Biochemist: A lysine on our nanobody sits in a cluster of aspartates on the target, a DUF2185 domain-containing protein from Myroides. These are the two chains.

Target: MKIENEQENKAVITSRDIINGKSFISYVYYDEDGDWQFFDGETIKEQDAAVISIQQILTLDTSLRNLPEMEIDTCVTRNSVGDTWQIG

Starting nanobody: QVQLQESGGGLVQAGGSLRLSCAASGSLSGIKQLDWDRQAPGKQRELVATIFSFGGTNYADSVKGRFTISRDNAKNTVYLQMNSLKPEDTAVYYCNAKRYRSVDSQDDYWGQGTQVTVSS

Modelled complex:
Amino acid sequence: MKIENEQENKAVITSRDIINGKSFISYVYYDEDGDWQFFDGETIKEQDAAVISIQQILTLDTSLRNLPEMEIDTCVTRNSVGDTWQIG
Amino acid sequence: QVQLQESGGGLVQAGGSLRLSCAASGSLSGIKQLDWDRQAPGKQRELVATIFSFGGTNYADSVKGRFTISRDNAKNTVYLQMNSLKPEDTAVYYCNAKRYRSVDSQDDYWGQGTQVTVSS
Repeated sequence: MKIENEQENKAVITSRDIINGKSFISYVYYDEDGDWQFFDGETIKEQDAAVISIQQILTLDTSLRNLPEMEIDTCVTRNSVGDTWQIG
Repeated sequence: QVQLQESGGGLVQAGGSLRLSCAASGSLSGIKQLDWDRQAPGKQRELVATIFSFGGTNYADSVKGRFTISRDNAKNTVYLQMNSLKPEDTAVYYCNAKRYRSVDSQDDYWGQGTQVTVSS
């Protein structure tokens, strides 16, 4: 799945720090149900989670258009906003 | 087609502890969030604690540091550990499971509730 092909209104999970601009997205998970999760690292259990739309997360970070085509239950990572996504 | 069953409520002295359980069954695919809510007599239902499918948690300010939400995936059960209980924690506690269809539209599944009564 390419993120651009999702419905704009579809719910996604992210963290409050990402929404508030305190950190950047470095971990993306396309989960077992075909839903998206966006976090600022692999230690996701420690992050305060929030629900927003596909449109909202793409507005926060337009570089998400560079995500590869994602398969179910797959994650990708990067070290900085300008870096290429690495299949993890 | 999600069924939720709460248990573990009861009468407890102020300063005491209780652990609530919410056992989930049925079609659990796509459930991303489980909440504990509470409703005291004559008051609106309020959110107490949230756990997301990957472990992120949120708490109401009135319970931070006293309550802990946790989950056992093998049992499909979510817990609310309630410590340092106060009379103002007296309420019916409900568990709620959420599947999001969109940010503005979600399926909510509710349990029957369990009574917690904290005496002074």

What surrounds that lysine, and how do we judge a mutation?

Structural biologist: Nothing is measured in the lab: the structures are predicted, and each effect is called from a computed score for the interface. Counting sequentially along each chain, without antibody numbering, the lysine is Lys32 in CDR1. It forms salt bridges with target Asp31, Asp33 and Asp35. In the binder's CDR2, Phe52 rests on target Ala49, and Phe54 on target Gln37 and Ile44. In CDR3, Tyr100 lies against target Ala11 and Val51, while binder Val103 pairs its backbone with target Asn9. Each round is compared with the reference, the best design so far.

Biochemist: What does G30V/Y100N do to the starting design?

Structural biologist: Predicted binding is greatly reduced. In the reference, the binder's Gly30 backbone hydrogen-bonds to target Asp33, and its Tyr100 covers nonpolar side chains. Valine may restrict the loop, and asparagine offers little hydrophobic surface. However, the variant cannot be placed reliably on the target, and either mutation could be responsible.

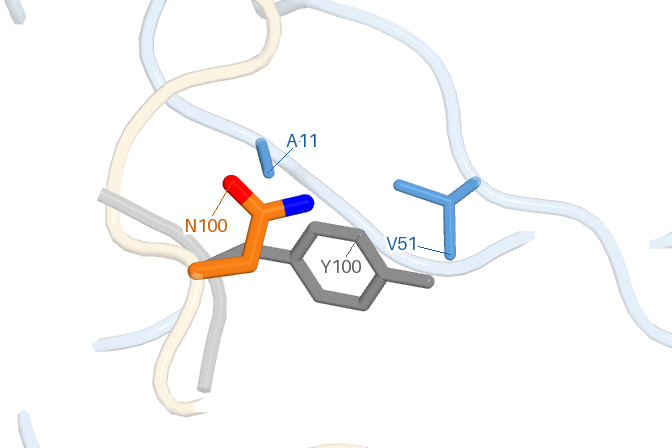
Y100N, with the old side chain in gray, the new one in orange, and target Ala11 and Val51 in blue. Dashes in these pictures mark polar contacts in a single prediction; the text goes by what most predictions agree on, which may be fewer bonds.

Biochemist: How about K32H/F52I?

Structural biologist: It comes out far behind, with no dependable binding position. Histidine is shorter than lysine and mostly uncharged, so it probably cannot maintain the salt bridges to the target's aspartates. The ring over target Ala49 disappears at the same time, which may add to the loss.

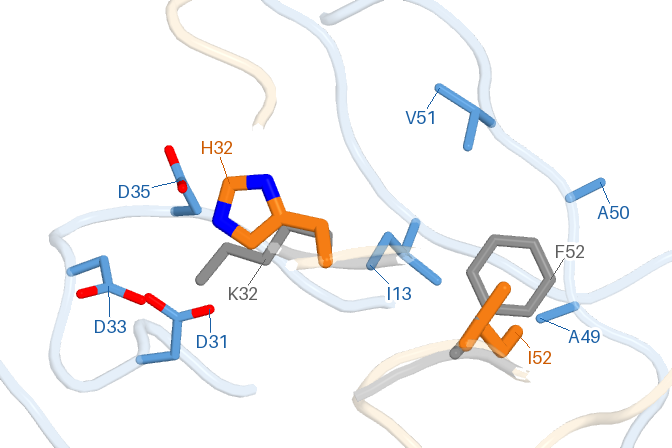
K32H/F52I laid onto the earlier pose, near target Asp31, Asp33, Asp35 and Ala49.

Biochemist: And F52I alone?

Structural biologist: That is predicted to be damaging, though less so than the pair. The isoleucine still meets target Ala49 and adds Ile13. Binder Ser53 gains a hydrogen bond to target Gln37, while binder Tyr100 leaves target Ala11. A flat ring may cover this patch better than a branched chain does.

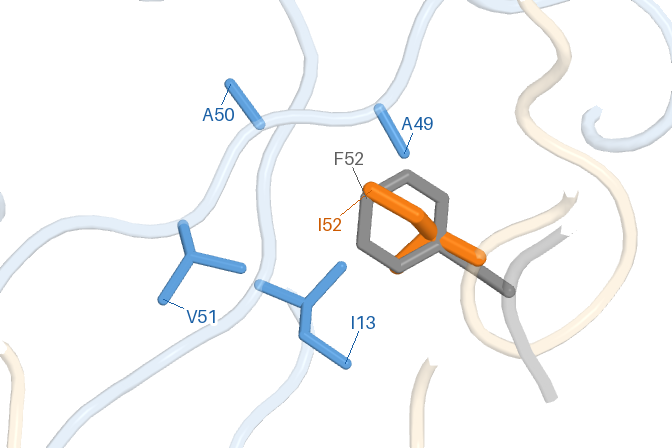
F52I beside target Ile13, Ala49, Ala50 and Val51.

Biochemist: What happens with F52Y?

Structural biologist: It is inferior by the score. Tyrosine rests on target Ala49 just as phenylalanine does, so the contacts don't explain the drop. Possibly the added hydroxyl is poorly accommodated in these nonpolar surroundings.

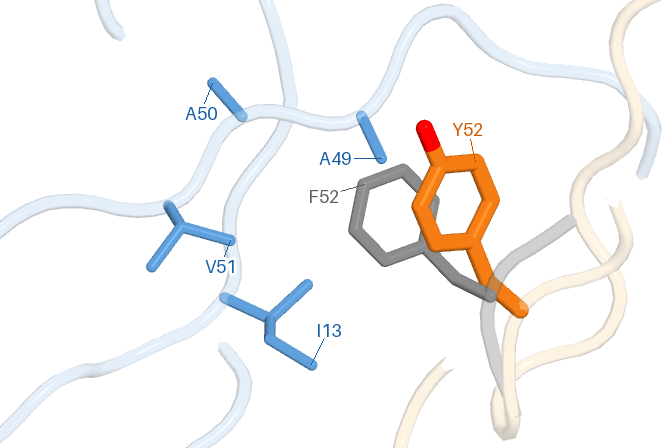
F52Y with target Ile13 and Ala49 through Val51.

Biochemist: Where does G56D/Y100E land?

Structural biologist: Far below the reference, and without a trustworthy docking arrangement. Binder Gly56 originally just grazes target Lys45, whereas binder Tyr100 covers target Ala11 and Val51. Putting a charge on that hydrophobic patch is a plausible cost, as is adding carboxylates against an already acidic target.

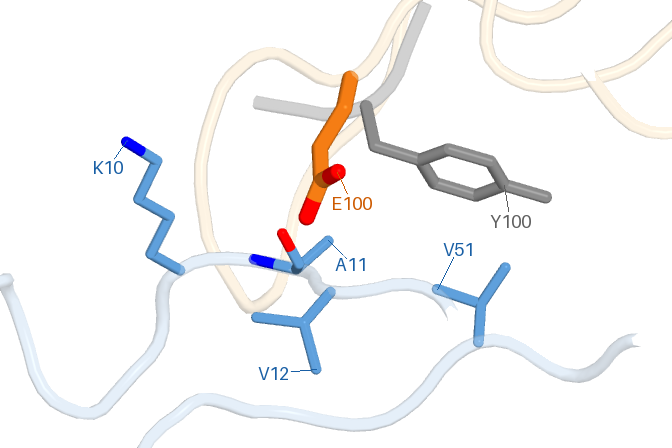
Y100E superimposed on the earlier pose, with target Lys10, Ala11, Val12 and Val51.

Biochemist: What about F52M/S102V?

Structural biologist: The pair is expected to hurt. Methionine touches target Ile13 as well as Ala49, and valine sits against target Asn9 as the serine does. New hydrogen bonds join binder Asn58 to target Asp48 and binder Arg101 to target Ala11, but the binder's Tyr100 loses its contact with that alanine. Extra hydrogen bonds do not guarantee a better prediction.

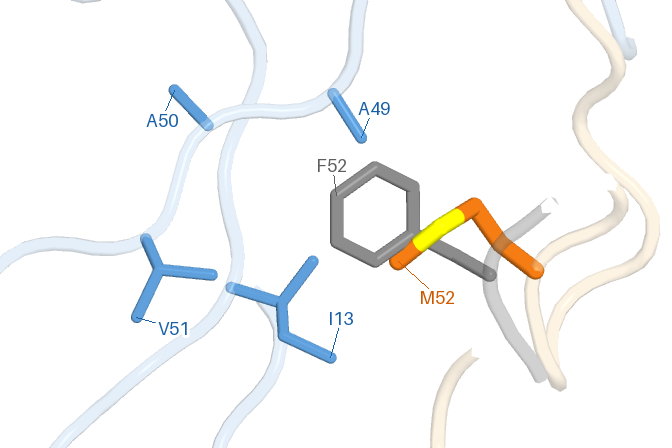
F52M next to target Ile13, Ala49, Ala50 and Val51.

Biochemist: How does G30A/F54D fare?

Structural biologist: Predicted binding falls sharply, and the complex is too uncertain to read new contacts from. Aspartate replaces the ring lying on target Gln37 and Ile44, probably sacrificing nonpolar packing. Alanine might also disturb the backbone bond from binder Gly30 to target Asp33.

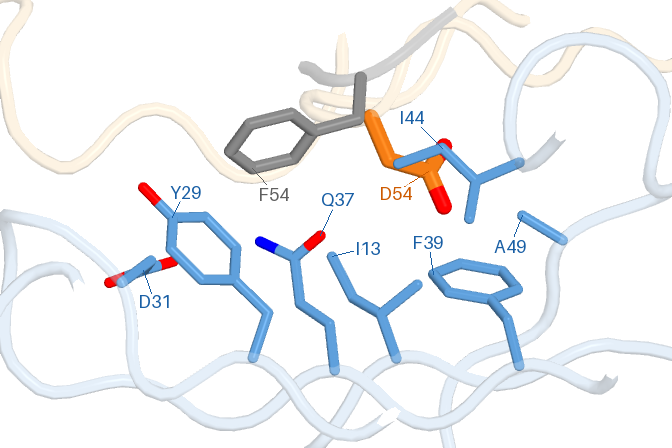
F54D laid onto the earlier pose, among target Tyr29, Gln37, Phe39 and Ile44.

Biochemist: And F52M/F54S?

Structural biologist: It is predicted to be very damaging, again with no reliable placement. Both CDR2 phenylalanines go at once, and serine is probably too small and polar to cover target Gln37 and Ile44, though this round cannot apportion the loss. The starting design remains the reference.

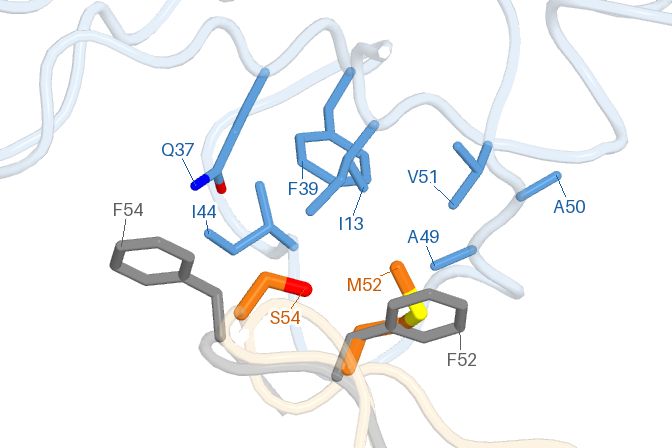
F52M/F54S overlaid on the earlier pose, near target Ile13, Gln37, Ile44 and Ala49.

Biochemist: What does F54L do?

Structural biologist: Predicted binding is improved, making this the new reference. Leucine keeps the contacts with target Gln37 and Ile44 and adds Tyr29. Its binder neighbors gain too: Phe52 reaches target Ile13, Ser53 hydrogen-bonds to target Gln37, and Thr57 pairs its backbone with target Gln47. I infer that a smaller side chain that is still hydrophobic lets CDR2 settle more closely.

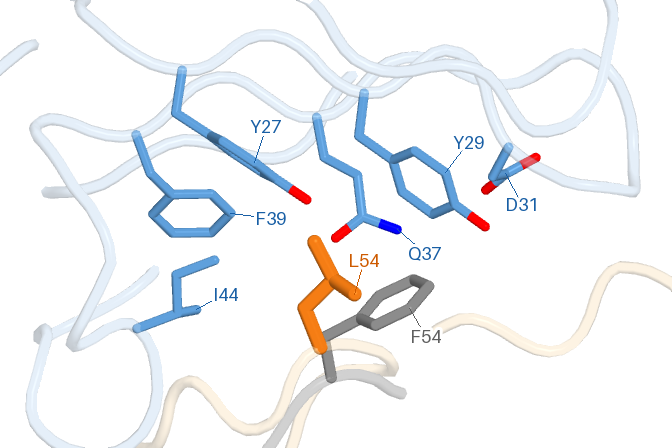
F54L among target Tyr29, Gln37, Phe39 and Ile44.

Biochemist: How does S29D compare with that?

Structural biologist: Predicted binding is essentially unchanged, and the mutation is not kept. Binder Ser29 hydrogen-bonds to target Asp33, while the aspartate brings a like charge close to it. That sounds unfavorable, but perhaps solvent screens the repulsion and the original bond contributes little.

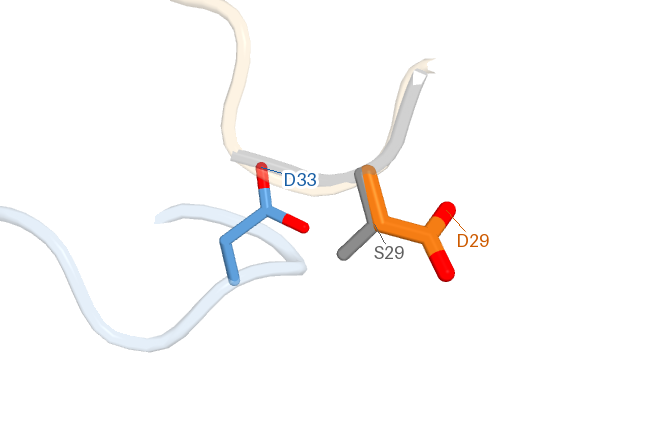
S29D beside target Asp33.

Biochemist: What comes of F52L/T57Y?

Structural biologist: It comes out far ahead in the prediction and becomes the reference. Binder Thr57 makes backbone hydrogen bonds with target Gln47 and Ala49; the tyrosine shifts that pairing to Lys45 and Gln47 and lies against target Lys45 and Glu46. Binder Leu54 and Gly56 gain backbone bonds to target Thr43. Meanwhile, binder Leu52 keeps target Ala49 but trades Ile13, Ala50 and Val51 for Phe39. The altered backbone pairing may explain the gain, although neither mutation is tested alone.

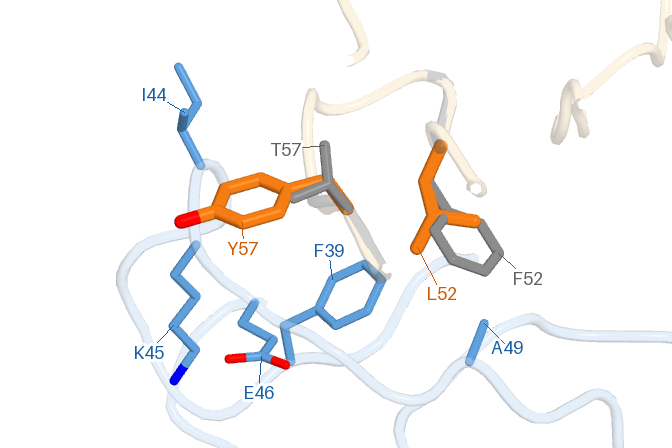
F52L/T57Y, with the old binder laid onto the new pose, near target Phe39, Lys45, Glu46 and Ala49.

Biochemist: And L52F/G56S from there?

Structural biologist: It is superior by the score, so both are carried forward. The restored ring again spans target Ile13, Ala49, Ala50 and Val51. Binder Ser56 contacts target Phe39, in place of the glycine's backbone bond to target Thr43, and binder Tyr57 adds packing against target Gln47. This suggests that the previous gain does not depend on leucine at binder position 52.

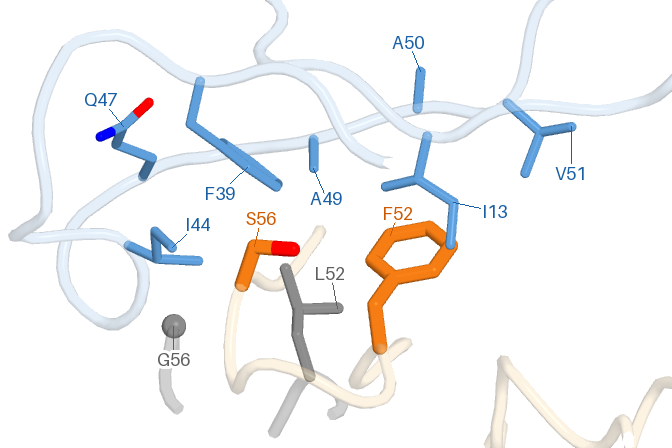
L52F/G56S with target Ile13, Phe39, Gln47, Ala49 and Val51.

Biochemist: What is the effect of S29Q/F52W?

Structural biologist: The pair is predicted to be advantageous and takes over as the reference. Glutamine only brushes target Asp33, as the serine does by this stage. Tryptophan covers the same target residues as phenylalanine, with a broader ring. Binder Leu54 exchanges target Ile44 for Phe39 and regains its backbone bond to target Thr43. Tryptophan looks the likelier contributor, but the effects are not separated.

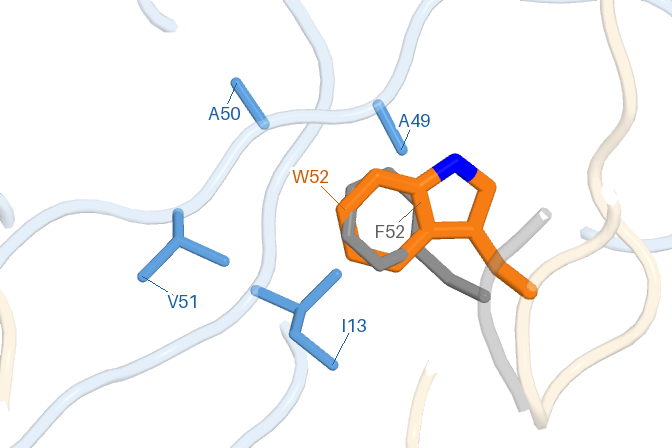
F52W against target Ile13, Ala49, Ala50 and Val51.

Biochemist: How about W52F/Y57T?

Structural biologist: That is expected to hurt badly. Threonine merely skims target Lys45 and Asp48, losing the tyrosine's packing and backbone pairing. Phenylalanine retains only target Ile13 and Ala49, and binder Leu54 and Ser56 lose backbone bonds to target Thr43. The large aromatics may together hold CDR2 in position along the target's strand.

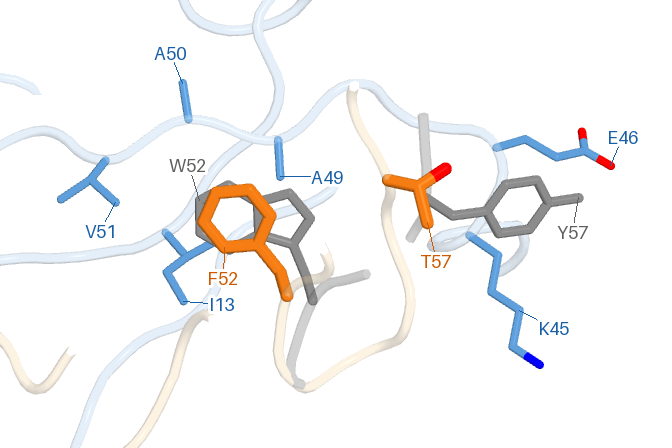
W52F/Y57T near target Ile13, Lys45, Glu46 and Ala49.

Biochemist: What does S53W/V103L give?

Structural biologist: A large reduction in predicted binding. Binder Ser53 hydrogen-bonds to target Gln37, whereas tryptophan there finds no consistent partner. Binder Leu103 preserves the backbone bond to target Asn9 and the packing on target Ile52 and Ser53, and now touches Val51. That makes the tryptophan my main suspect, without clearing the leucine.

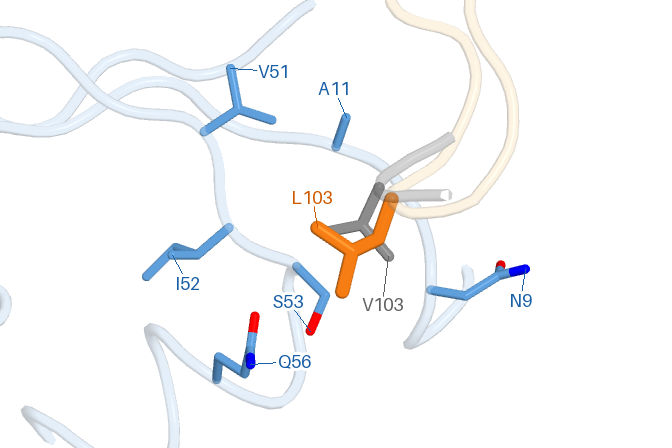
V103L among target Asn9, Val51, Ile52 and Ser53.

Biochemist: And L54Q/N58H?

Structural biologist: It is markedly inferior by the score. Histidine keeps the asparagine's hydrogen bond to target Asp48. Glutamine still meets target Gln37 and Phe39 but gives up the leucine's contacts with Tyr29 and Thr43, and binder Ser56 also loses its bonds to that threonine. Binder position 54 seems to prefer a nonpolar side chain, though every polar replacement comes with a second mutation.

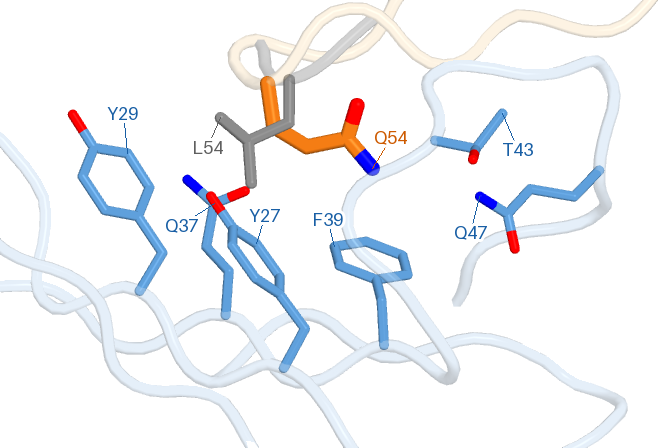
L54Q beside target Tyr29, Gln37, Phe39 and Thr43.

Biochemist: Where does W52F/S56G stand?

Structural biologist: Far behind in the prediction. In the reference, binder Ser56 hydrogen-bonds to target Thr43 and Gln47, while glycine makes only glancing contact with target Ile44 and Gln47. The smaller ring loses target Ala50, and binder Tyr57 loses its backbone bond to target Lys45. Removing both the hydroxyl and some aromatic surface plausibly loosens the loop.

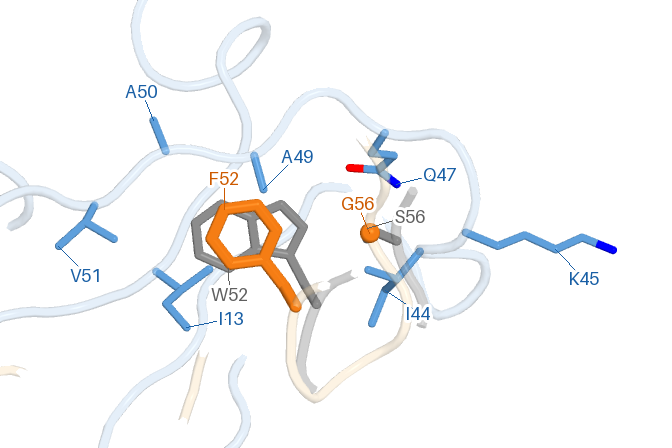
W52F/S56G with target Ile13, Ile44, Lys45, Gln47 and Ala49.

Biochemist: What happens with G55A?

Structural biologist: It is predicted to be severely damaging. Binder Gly55 has only faint contact with target Thr43, Ile44 and Lys45, and alanine has none that persists. Yet binder Leu54 and Ser56 each lose a hydrogen bond to target Thr43, and binder Trp52 slips off target Ala50. Glycine probably permits a backbone shape or close approach that its neighbors need.

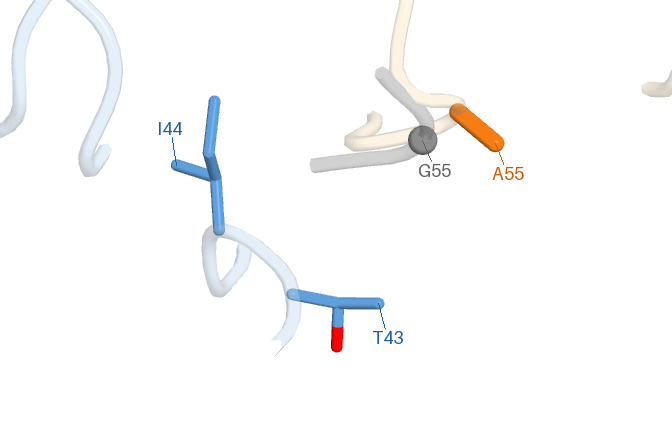
G55A next to target Thr43 and Ile44.

Biochemist: Which design is best overall?

Structural biologist: The reference established by S29Q/F52W. Relative to the start it carries S29Q/F52W/F54L/G56S/T57Y, with far better predicted binding and a confidently modelled interface.

Its sequence is: QVQLQESGGGLVQAGGSLRLSCAASGSLQGIKQLDWDRQAPGKQRELVATIWSLGSYNYADSVKGRFTISRDNAKNTVYLQMNSLKPEDTAVYYCNAKRYRSVDSQDDYWGQGTQVTVSS

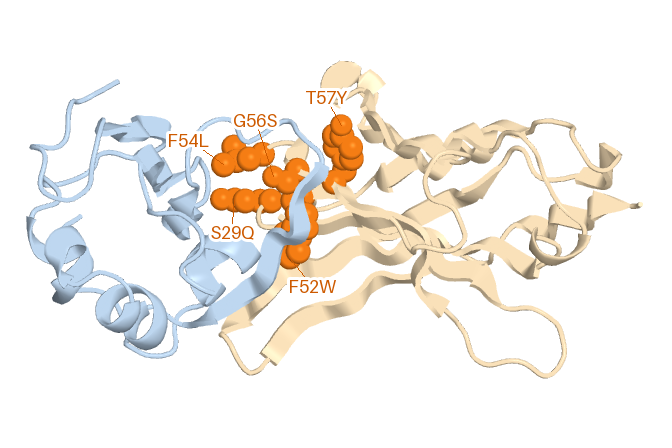
The whole final complex, with the target in pale blue, the binder in pale orange, and side chains that differ from the start as orange spheres.

Biochemist: So what does this target want from a binder?

Structural biologist: The predictions favor a CDR2 that pairs its backbone with the target from Thr43 to Gln47, supported by hydrophobic packing. On the binder, that means a broad aromatic at 52, with tryptophan covering target Ile13 and Ala49 through Val51, and leucine at 54 against target Tyr29, Gln37 and Phe39. It also means glycine at 55, small hydrogen-bonding serines at 53 and 56, and tyrosine at 57 along target Lys45 and Glu46.

Outside that loop, they favor keeping binder Lys32 at the target's aspartates, with Gly30 nearby, and Tyr100 and Val103 over the surface around target Val51 and Ile52. Binder position 29 appears permissive.

They argue against alanine at binder position 55, isoleucine or tyrosine at 52, polar residues at 54, bulk at 53, and asparagine or glutamate at 100. The evidence is most direct for Leu54, Gly55 and the replacements to avoid at 52, since the other preferences rest on paired mutations and modelled contacts.